The target is a DUF6950 domain-containing protein from Rhizobium, possibly just one domain of it: MALTVLDAFIADMAQKPFCWRNLNCGLELADWWRVNHGIDPAADLRGVVTDAADAEQLIADRGGLVSLVSAIATKAGAVGSAGDRPGDFGVIEVAGVQYCAILSSSGRWIVKAERGVAGFRDCTVLAAWSI

The starting binder is a nanobody, numbered sequentially along its chain: QVQLQESGGGLVQPGGSLRLSCAASGRTSNIVYMSWFRQAPGKEREFVATATWKVDRTFYADSVQGRFTVSRDNAKNTVYLQMNSLKPEDTAVYYCAIILKPTRADEYDYWGQGTQVTVSS

The site is largely helical. One stretch of the target carries V5, L6, A8, F9 and the acidic D12, and another carries W32, R34, V35, N36 and H37. Loop residues such as T4, G38 and P86 border them. None of these binders has been made or tested, and every structure and binding effect is computed. Each mutant is built on the best design so far and compared with it.

## Position 108

Binder Y108, in CDR3, only grazes target V5. Would Y108->L give a better binder?

No, it is predicted to be worse, with no reliable pose. So light a contact does not explain the loss, though the ring may help support the loop.

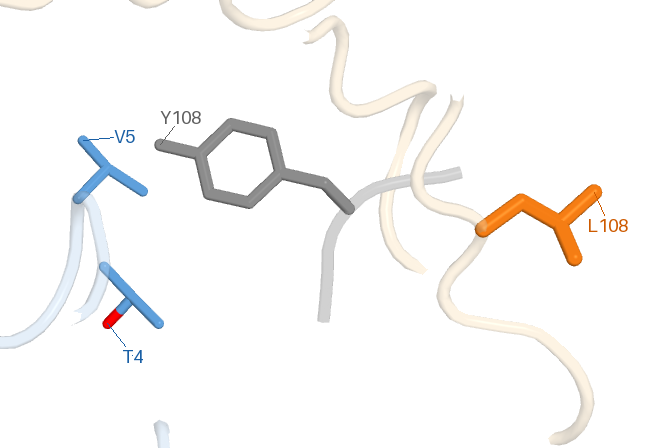
Y108->L overlaid on the earlier pose near target T4 and V5, with the old side chain gray, the new one orange and target residues blue. Only one of the repeated predictions is pictured each time, with dashes for its possible hydrogen bonds; a bond that most other predictions lack is treated as absent in the text.

## Position 57

Binder R57, in CDR2, forms a salt bridge with target D12 but lies near the like charge of target K16. Does R57->W reduce the hold on the target?

No, the predicted hold becomes firmer, and W57 is carried forward. It packs against target A8, F9, D12 and V35 and hydrogen-bonds to D12. The indole probably suits this patch because it covers nonpolar surface, still offers D12 a donor and removes the repulsion.

Elsewhere, binder F59 gains target A11, and binder I99 and Y108 settle against target V5. Binder F47, T50 and K54 lose their packing with target A8, V5 and H37, respectively.

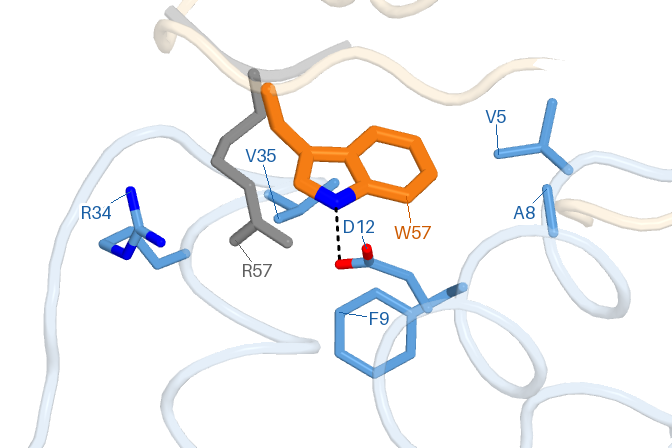
R57->W beside target A8, F9, D12 and V35.

## Positions 33 and 108

Binder Y33, in CDR1, lies against target V5, V35 and N36 and hydrogen-bonds to N36, while binder Y108 rests on target V5. What do Y33->L and Y108->S do to binding?

They greatly impair predicted binding, and no placement is trustworthy. Leucine cannot make the side-chain hydrogen bond and serine offers little packing surface, so either change could be responsible.

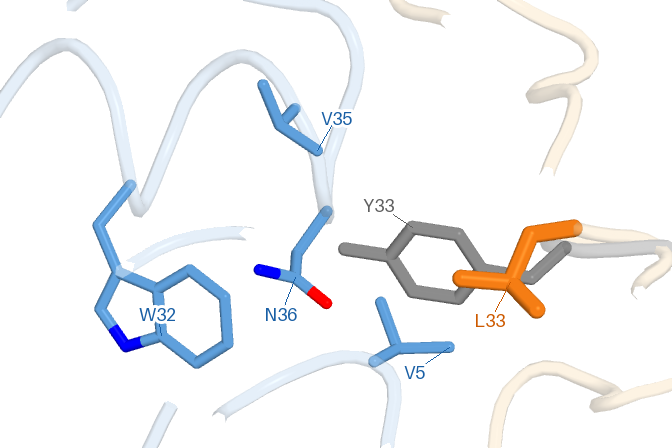
Y33->L overlaid on the earlier pose near target V5, W32, V35 and N36.

## Positions 50 and 57

Binder T50, in CDR2, just brushes target V5. Binder W57 covers target A8, F9, D12 and V35 and hydrogen-bonds to D12. How does affinity respond to T50->I with W57->F?

Predicted affinity falls steeply, and the pose becomes uncertain. Phenylalanine has no donor for D12 and isoleucine adds bulk, but this mutant cannot separate those effects.

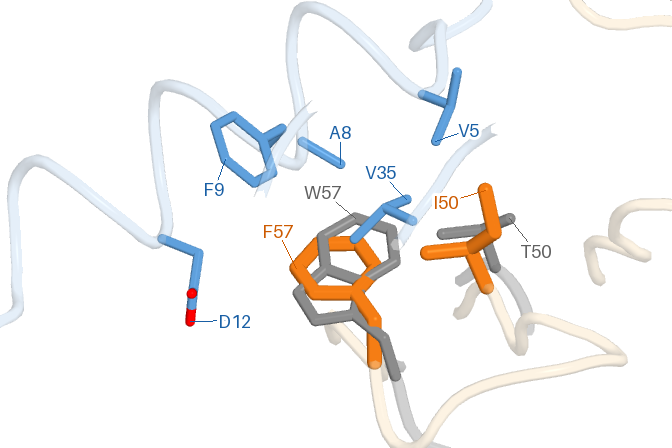
W57->F and T50->I near target V5, A8, F9, D12 and V35.

## Positions 33 and 108 again

Binder Y33 bridges target V5, V35 and N36, and binder Y108 also meets V5. Would Y33->D with Y108->S make a better binder?

No, a far worse one is predicted, without a dependable pose. Aspartate would bring a charge close to two valines, which is probably costly, although Y108->S again shares the suspicion.

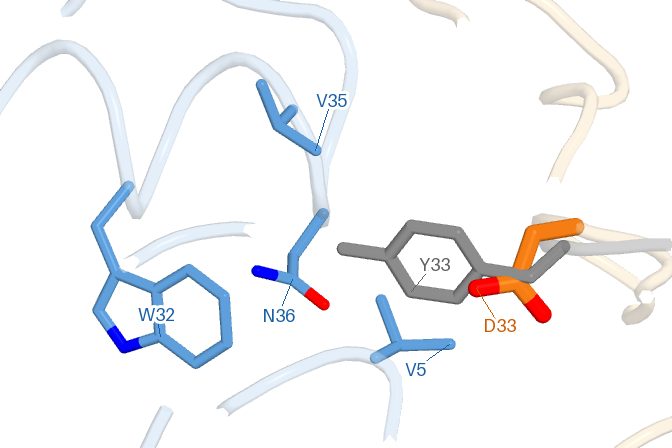
Y33->D overlaid on the earlier pose near target V5, V35 and N36.

## Positions 33 and 106

Binder Y33 has its packing and its hydrogen bond to target N36, and binder D106, in CDR3, sits against target T4 and P86. Do Y33->N and D106->G loosen the hold?

Yes, the modelled hold is reduced. Binder N33 only skims target V5, and binder G106 skims T4 and V5. Binder F59 picks up target L3, while binder Y108 loses target V5. Asparagine seems too short to replace tyrosine, and glycine may also slacken the loop.

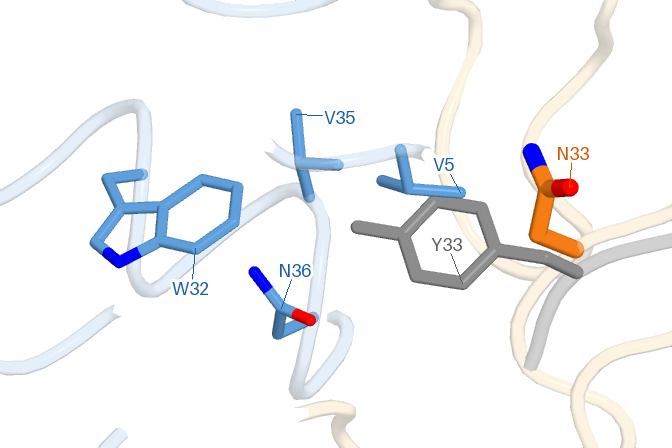
Y33->N near target V5, W32, V35 and N36.

## Another ring at position 57

Binder W57 spans target A8, F9, D12 and V35, donating a hydrogen bond to D12. What does W57->Y mean for binding?

Predicted binding is badly impaired, with no convincing pose. Tyrosine is also aromatic and can donate a hydrogen bond, so the size of the indole and the placement of its donor probably matter.

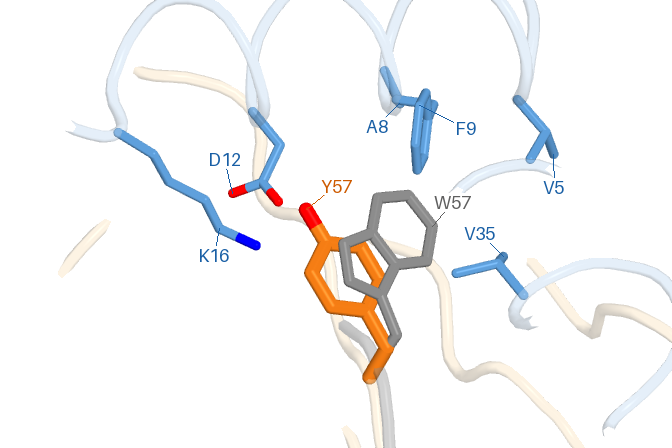
W57->Y overlaid on the earlier pose near target A8, F9, D12, K16 and V35.

## Positions 59 and 105

Binder F59, in CDR2, lies along target A8, A11 and D12. Binder A105, in CDR3, touches target W32 and makes a backbone-to-backbone hydrogen bond with target L6. Where do F59->Y and A105->V take the affinity?

Predicted affinity rises, and both changes join the best design so far. Binder Y59 keeps the same partners. Binder V105 keeps the backbone bond and packs against target V5, L6, W32 and I131, while binder T52 gains target V35. Valine plausibly fills a hydrophobic hollow better than alanine, but neither change is tried alone, so the credit belongs to the pair.

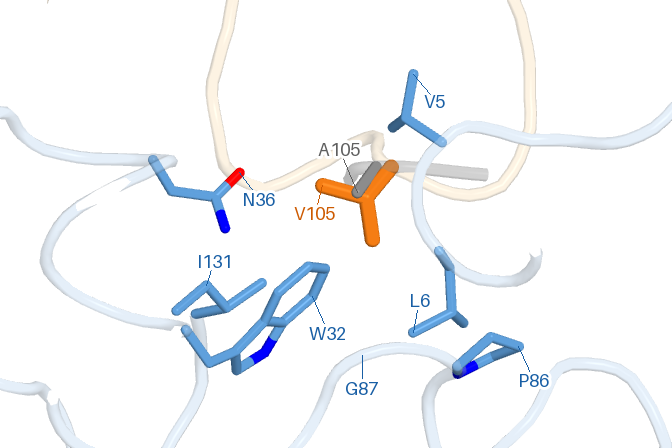
A105->V among target V5, L6, W32 and I131.

## Positions 50 and 57 again

Binder T50 lightly touches target V5 and A8, and binder W57 retains its patch around target F9 and D12. Would T50->H with W57->F yield a better binder?

No, the prediction is far worse, and the pose is unresolved. Both mutants containing F57 fare badly, but both also enlarge position 50, so the cause stays open.

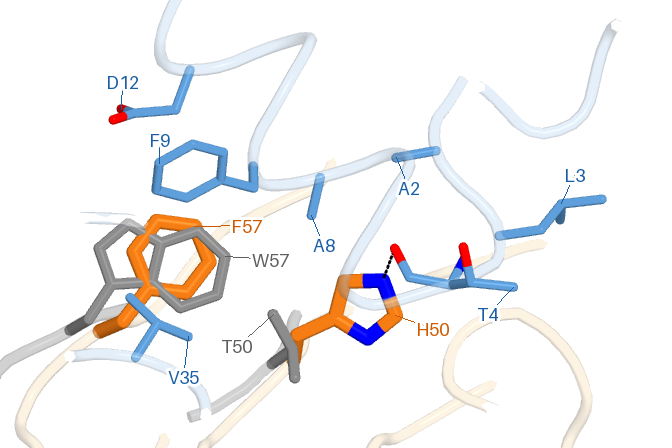
W57->F and T50->H near target T4, A8, F9, D12 and V35.

## Position 55

Binder V55, in CDR2, nestles against target V35 and G38. Does V55->H weaken the grip?

Yes, a weaker grip is expected. Binder H55 keeps target G38 but loses V35, suggesting that a compact nonpolar side chain fits here better than a polar ring.

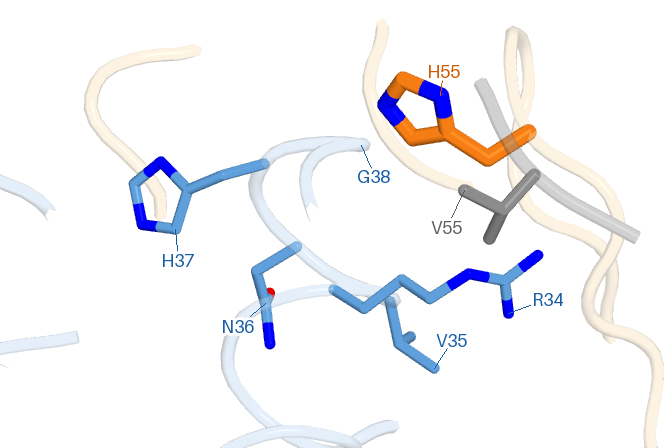
V55->H beside target R34, V35 and G38.

## Positions 106 and 107

In CDR3, binder D106 rests on target P86, and binder E107 grazes target T4. How do D106->S and E107->Q affect binding?

They impair it in the prediction. Binder S106 only brushes target T4, binder Q107 has no lasting contact, and binder V105 loses its backbone bond to target L6. One or both acidic residues may help position the loop for that bond.

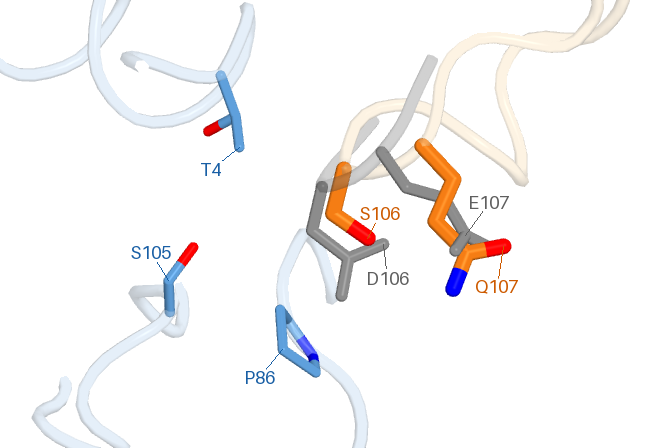
D106->S and E107->Q near target T4, P86 and S105.

## Position 50

Binder T50 makes only glancing contact with target V5 and A8. What change in affinity follows from T50->L?

Predicted affinity drops sharply. Binder L50 does pack against target V5, but binder T52 loses target V35 and binder Y108 loses V5. The extra bulk seems to gain one contact by disturbing others.

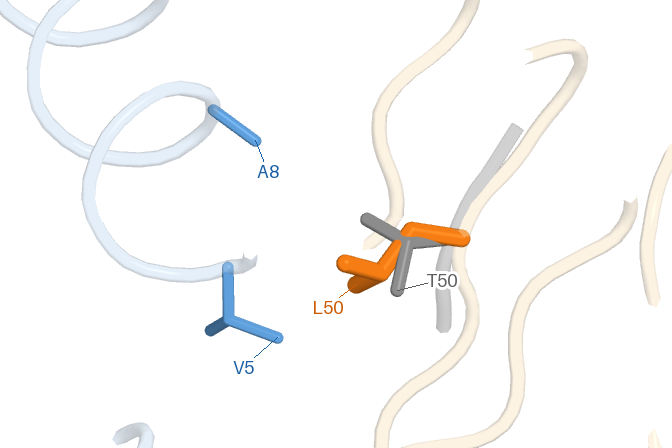
T50->L beside target V5 and A8.

## Position 55 again

Binder V55 contacts target V35 and G38. Would V55->E produce a better binder?

No, it is predicted to be much worse, with no reliable placement. Although target R34 is nearby, a charged side chain seems ill suited to packing against V35. As with histidine, the position appears to prefer something small and nonpolar.

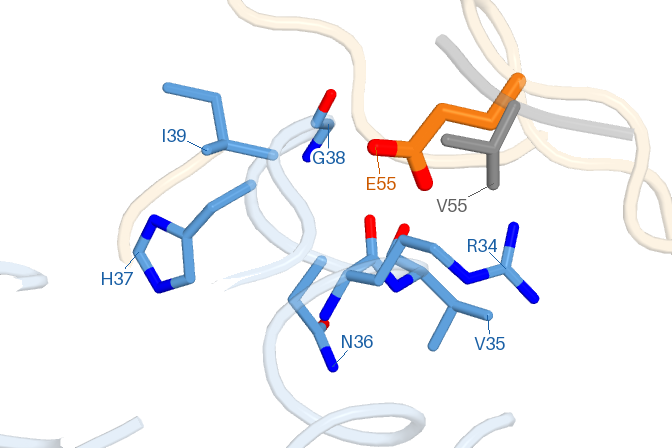
V55->E overlaid on the earlier pose near target R34, V35, H37 and G38.

## A ring at position 50

Binder T50 sits at the fringe of target V5 and A8. Does T50->W reduce the hold?

Yes, the computed hold is greatly reduced, and the pose is in doubt. Like the leucine result, this suggests that there is little spare room at position 50.

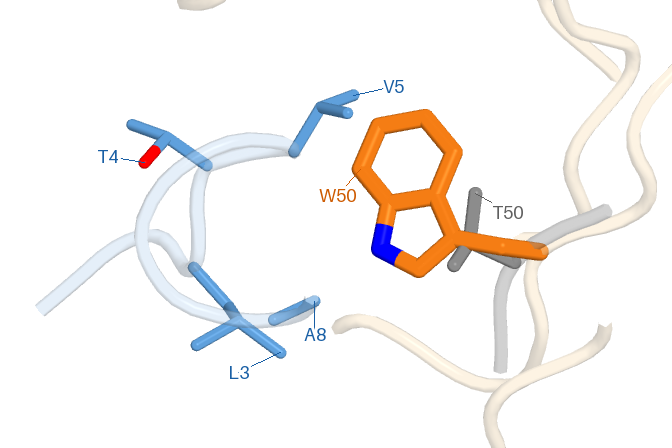
T50->W near target L3, T4, V5 and A8.

## Positions 102 and 108

Binder P102, in CDR3, has no persistent target contact, while binder Y108 leans on target V5. What happens to binding with P102->Y and Y108->I?

Predicted binding suffers greatly. Binder Y102 only grazes target H37, binder I108 makes no stable contact, and the backbone bond from binder V105 to target L6 disappears. Losing the rigid proline, the ring at 108 or both may reshape CDR3.

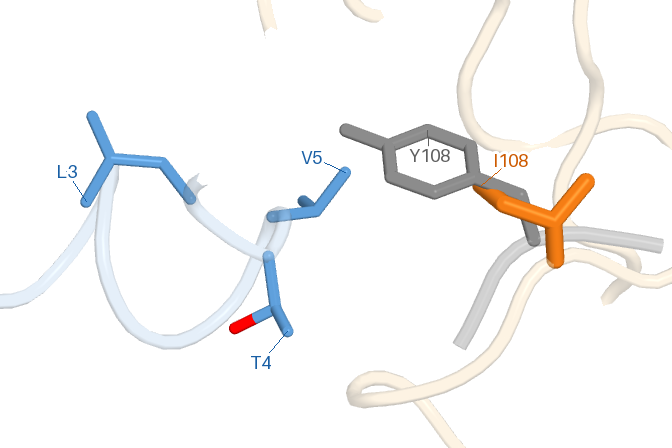
Y108->I near target L3, T4 and V5.

## Position 52

Binder T52, in CDR2, presses against target V35. How does affinity change with T52->M?

Predicted affinity falls a long way, and no pose can be trusted. Methionine is probably too long for this close approach, and it lacks a hydroxyl.

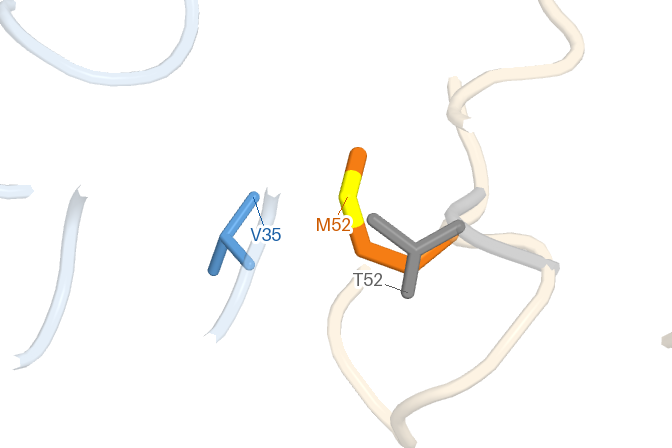
T52->M beside target V35.

## Positions 102 and 103

Neither binder P102 nor its CDR3 neighbour T103 touches the target consistently. Would P102->L with T103->M make a better binder?

No, a worse one is predicted. The new residues also stay clear of the target, so contacts do not explain the result. An effect on loop shape is possible.

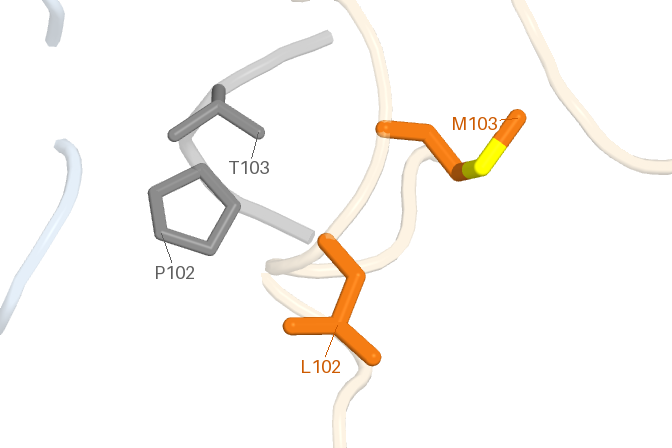
P102->L and T103->M, with the old binder overlaid on the new pose and no target residue close enough to draw.

## Position 52 again

Binder T52 packs against target V35. Does T52->S lessen the hold?

No, the predicted hold becomes firmer, and S52 is kept. It hydrogen-bonds to the backbone of target V35, and binder K54 regains target H37. Removing a methyl group probably lets the hydroxyl reach the backbone, which fits the poor showing of the longer methionine.

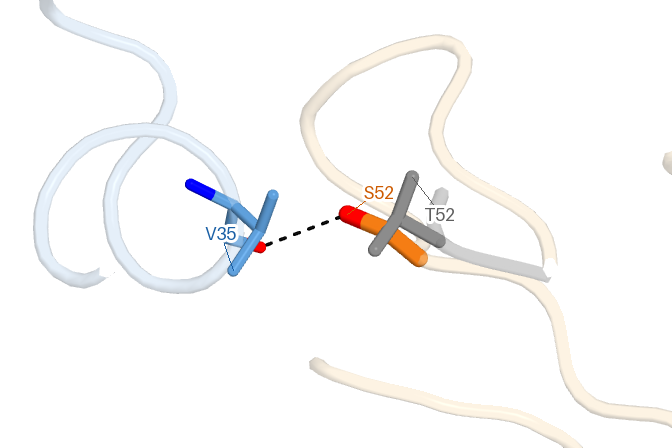
T52->S beside target V35.

## What this target wants

The best design overall carries R57->W, F59->Y, A105->V and T52->S. It is predicted to bind far better than the start, with a confidently modelled interface.

Its sequence is: QVQLQESGGGLVQPGGSLRLSCAASGRTSNIVYMSWFRQAPGKEREFVATASWKVDWTYYADSVQGRFTVSRDNAKNTVYLQMNSLKPEDTAVYYCAIILKPTRVDEYDYWGQGTQVTVSS

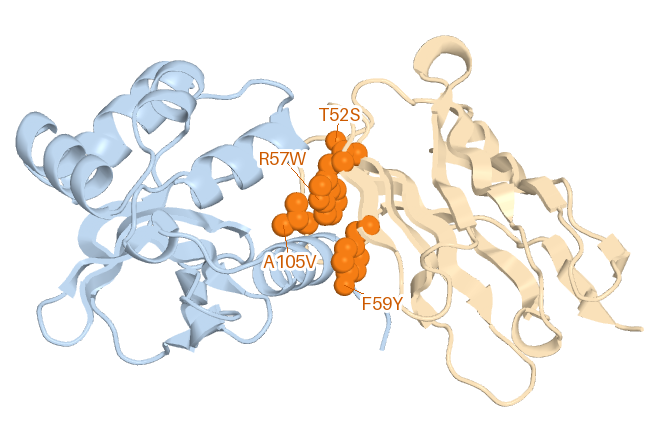
The whole final complex, with the target pale blue, the binder pale orange and the side chains that differ from the start as orange spheres.

In CDR2, the predictions favor tryptophan at binder position 57, covering target A8, F9 and V35 while hydrogen-bonding to D12. Both arginine and tyrosine fare worse. They also favor serine at binder 52, reaching the backbone of target V35, and a compact nonpolar valine at binder 55.

Binder Y59 and V105 are favored as a pair. In the final model, Y59 lies along target A8, A11 and D12 and hydrogen-bonds to Q15. V105 packs against target L6, W32 and I131 and keeps its backbone bond to L6.

The predictions also support keeping binder Y33, which packs against target V5 and hydrogen-bonds to N36, though it is only ever replaced alongside another change. Binder Y108 is worth keeping as well, joining binder I99 against target V5.

They disfavor added bulk at binder positions 50 and 52, and a charge or polar ring at 55. Paired changes involving binder P102, T103, D106 or E107 also lower predicted binding, so even CDR3 residues with little target contact deserve caution.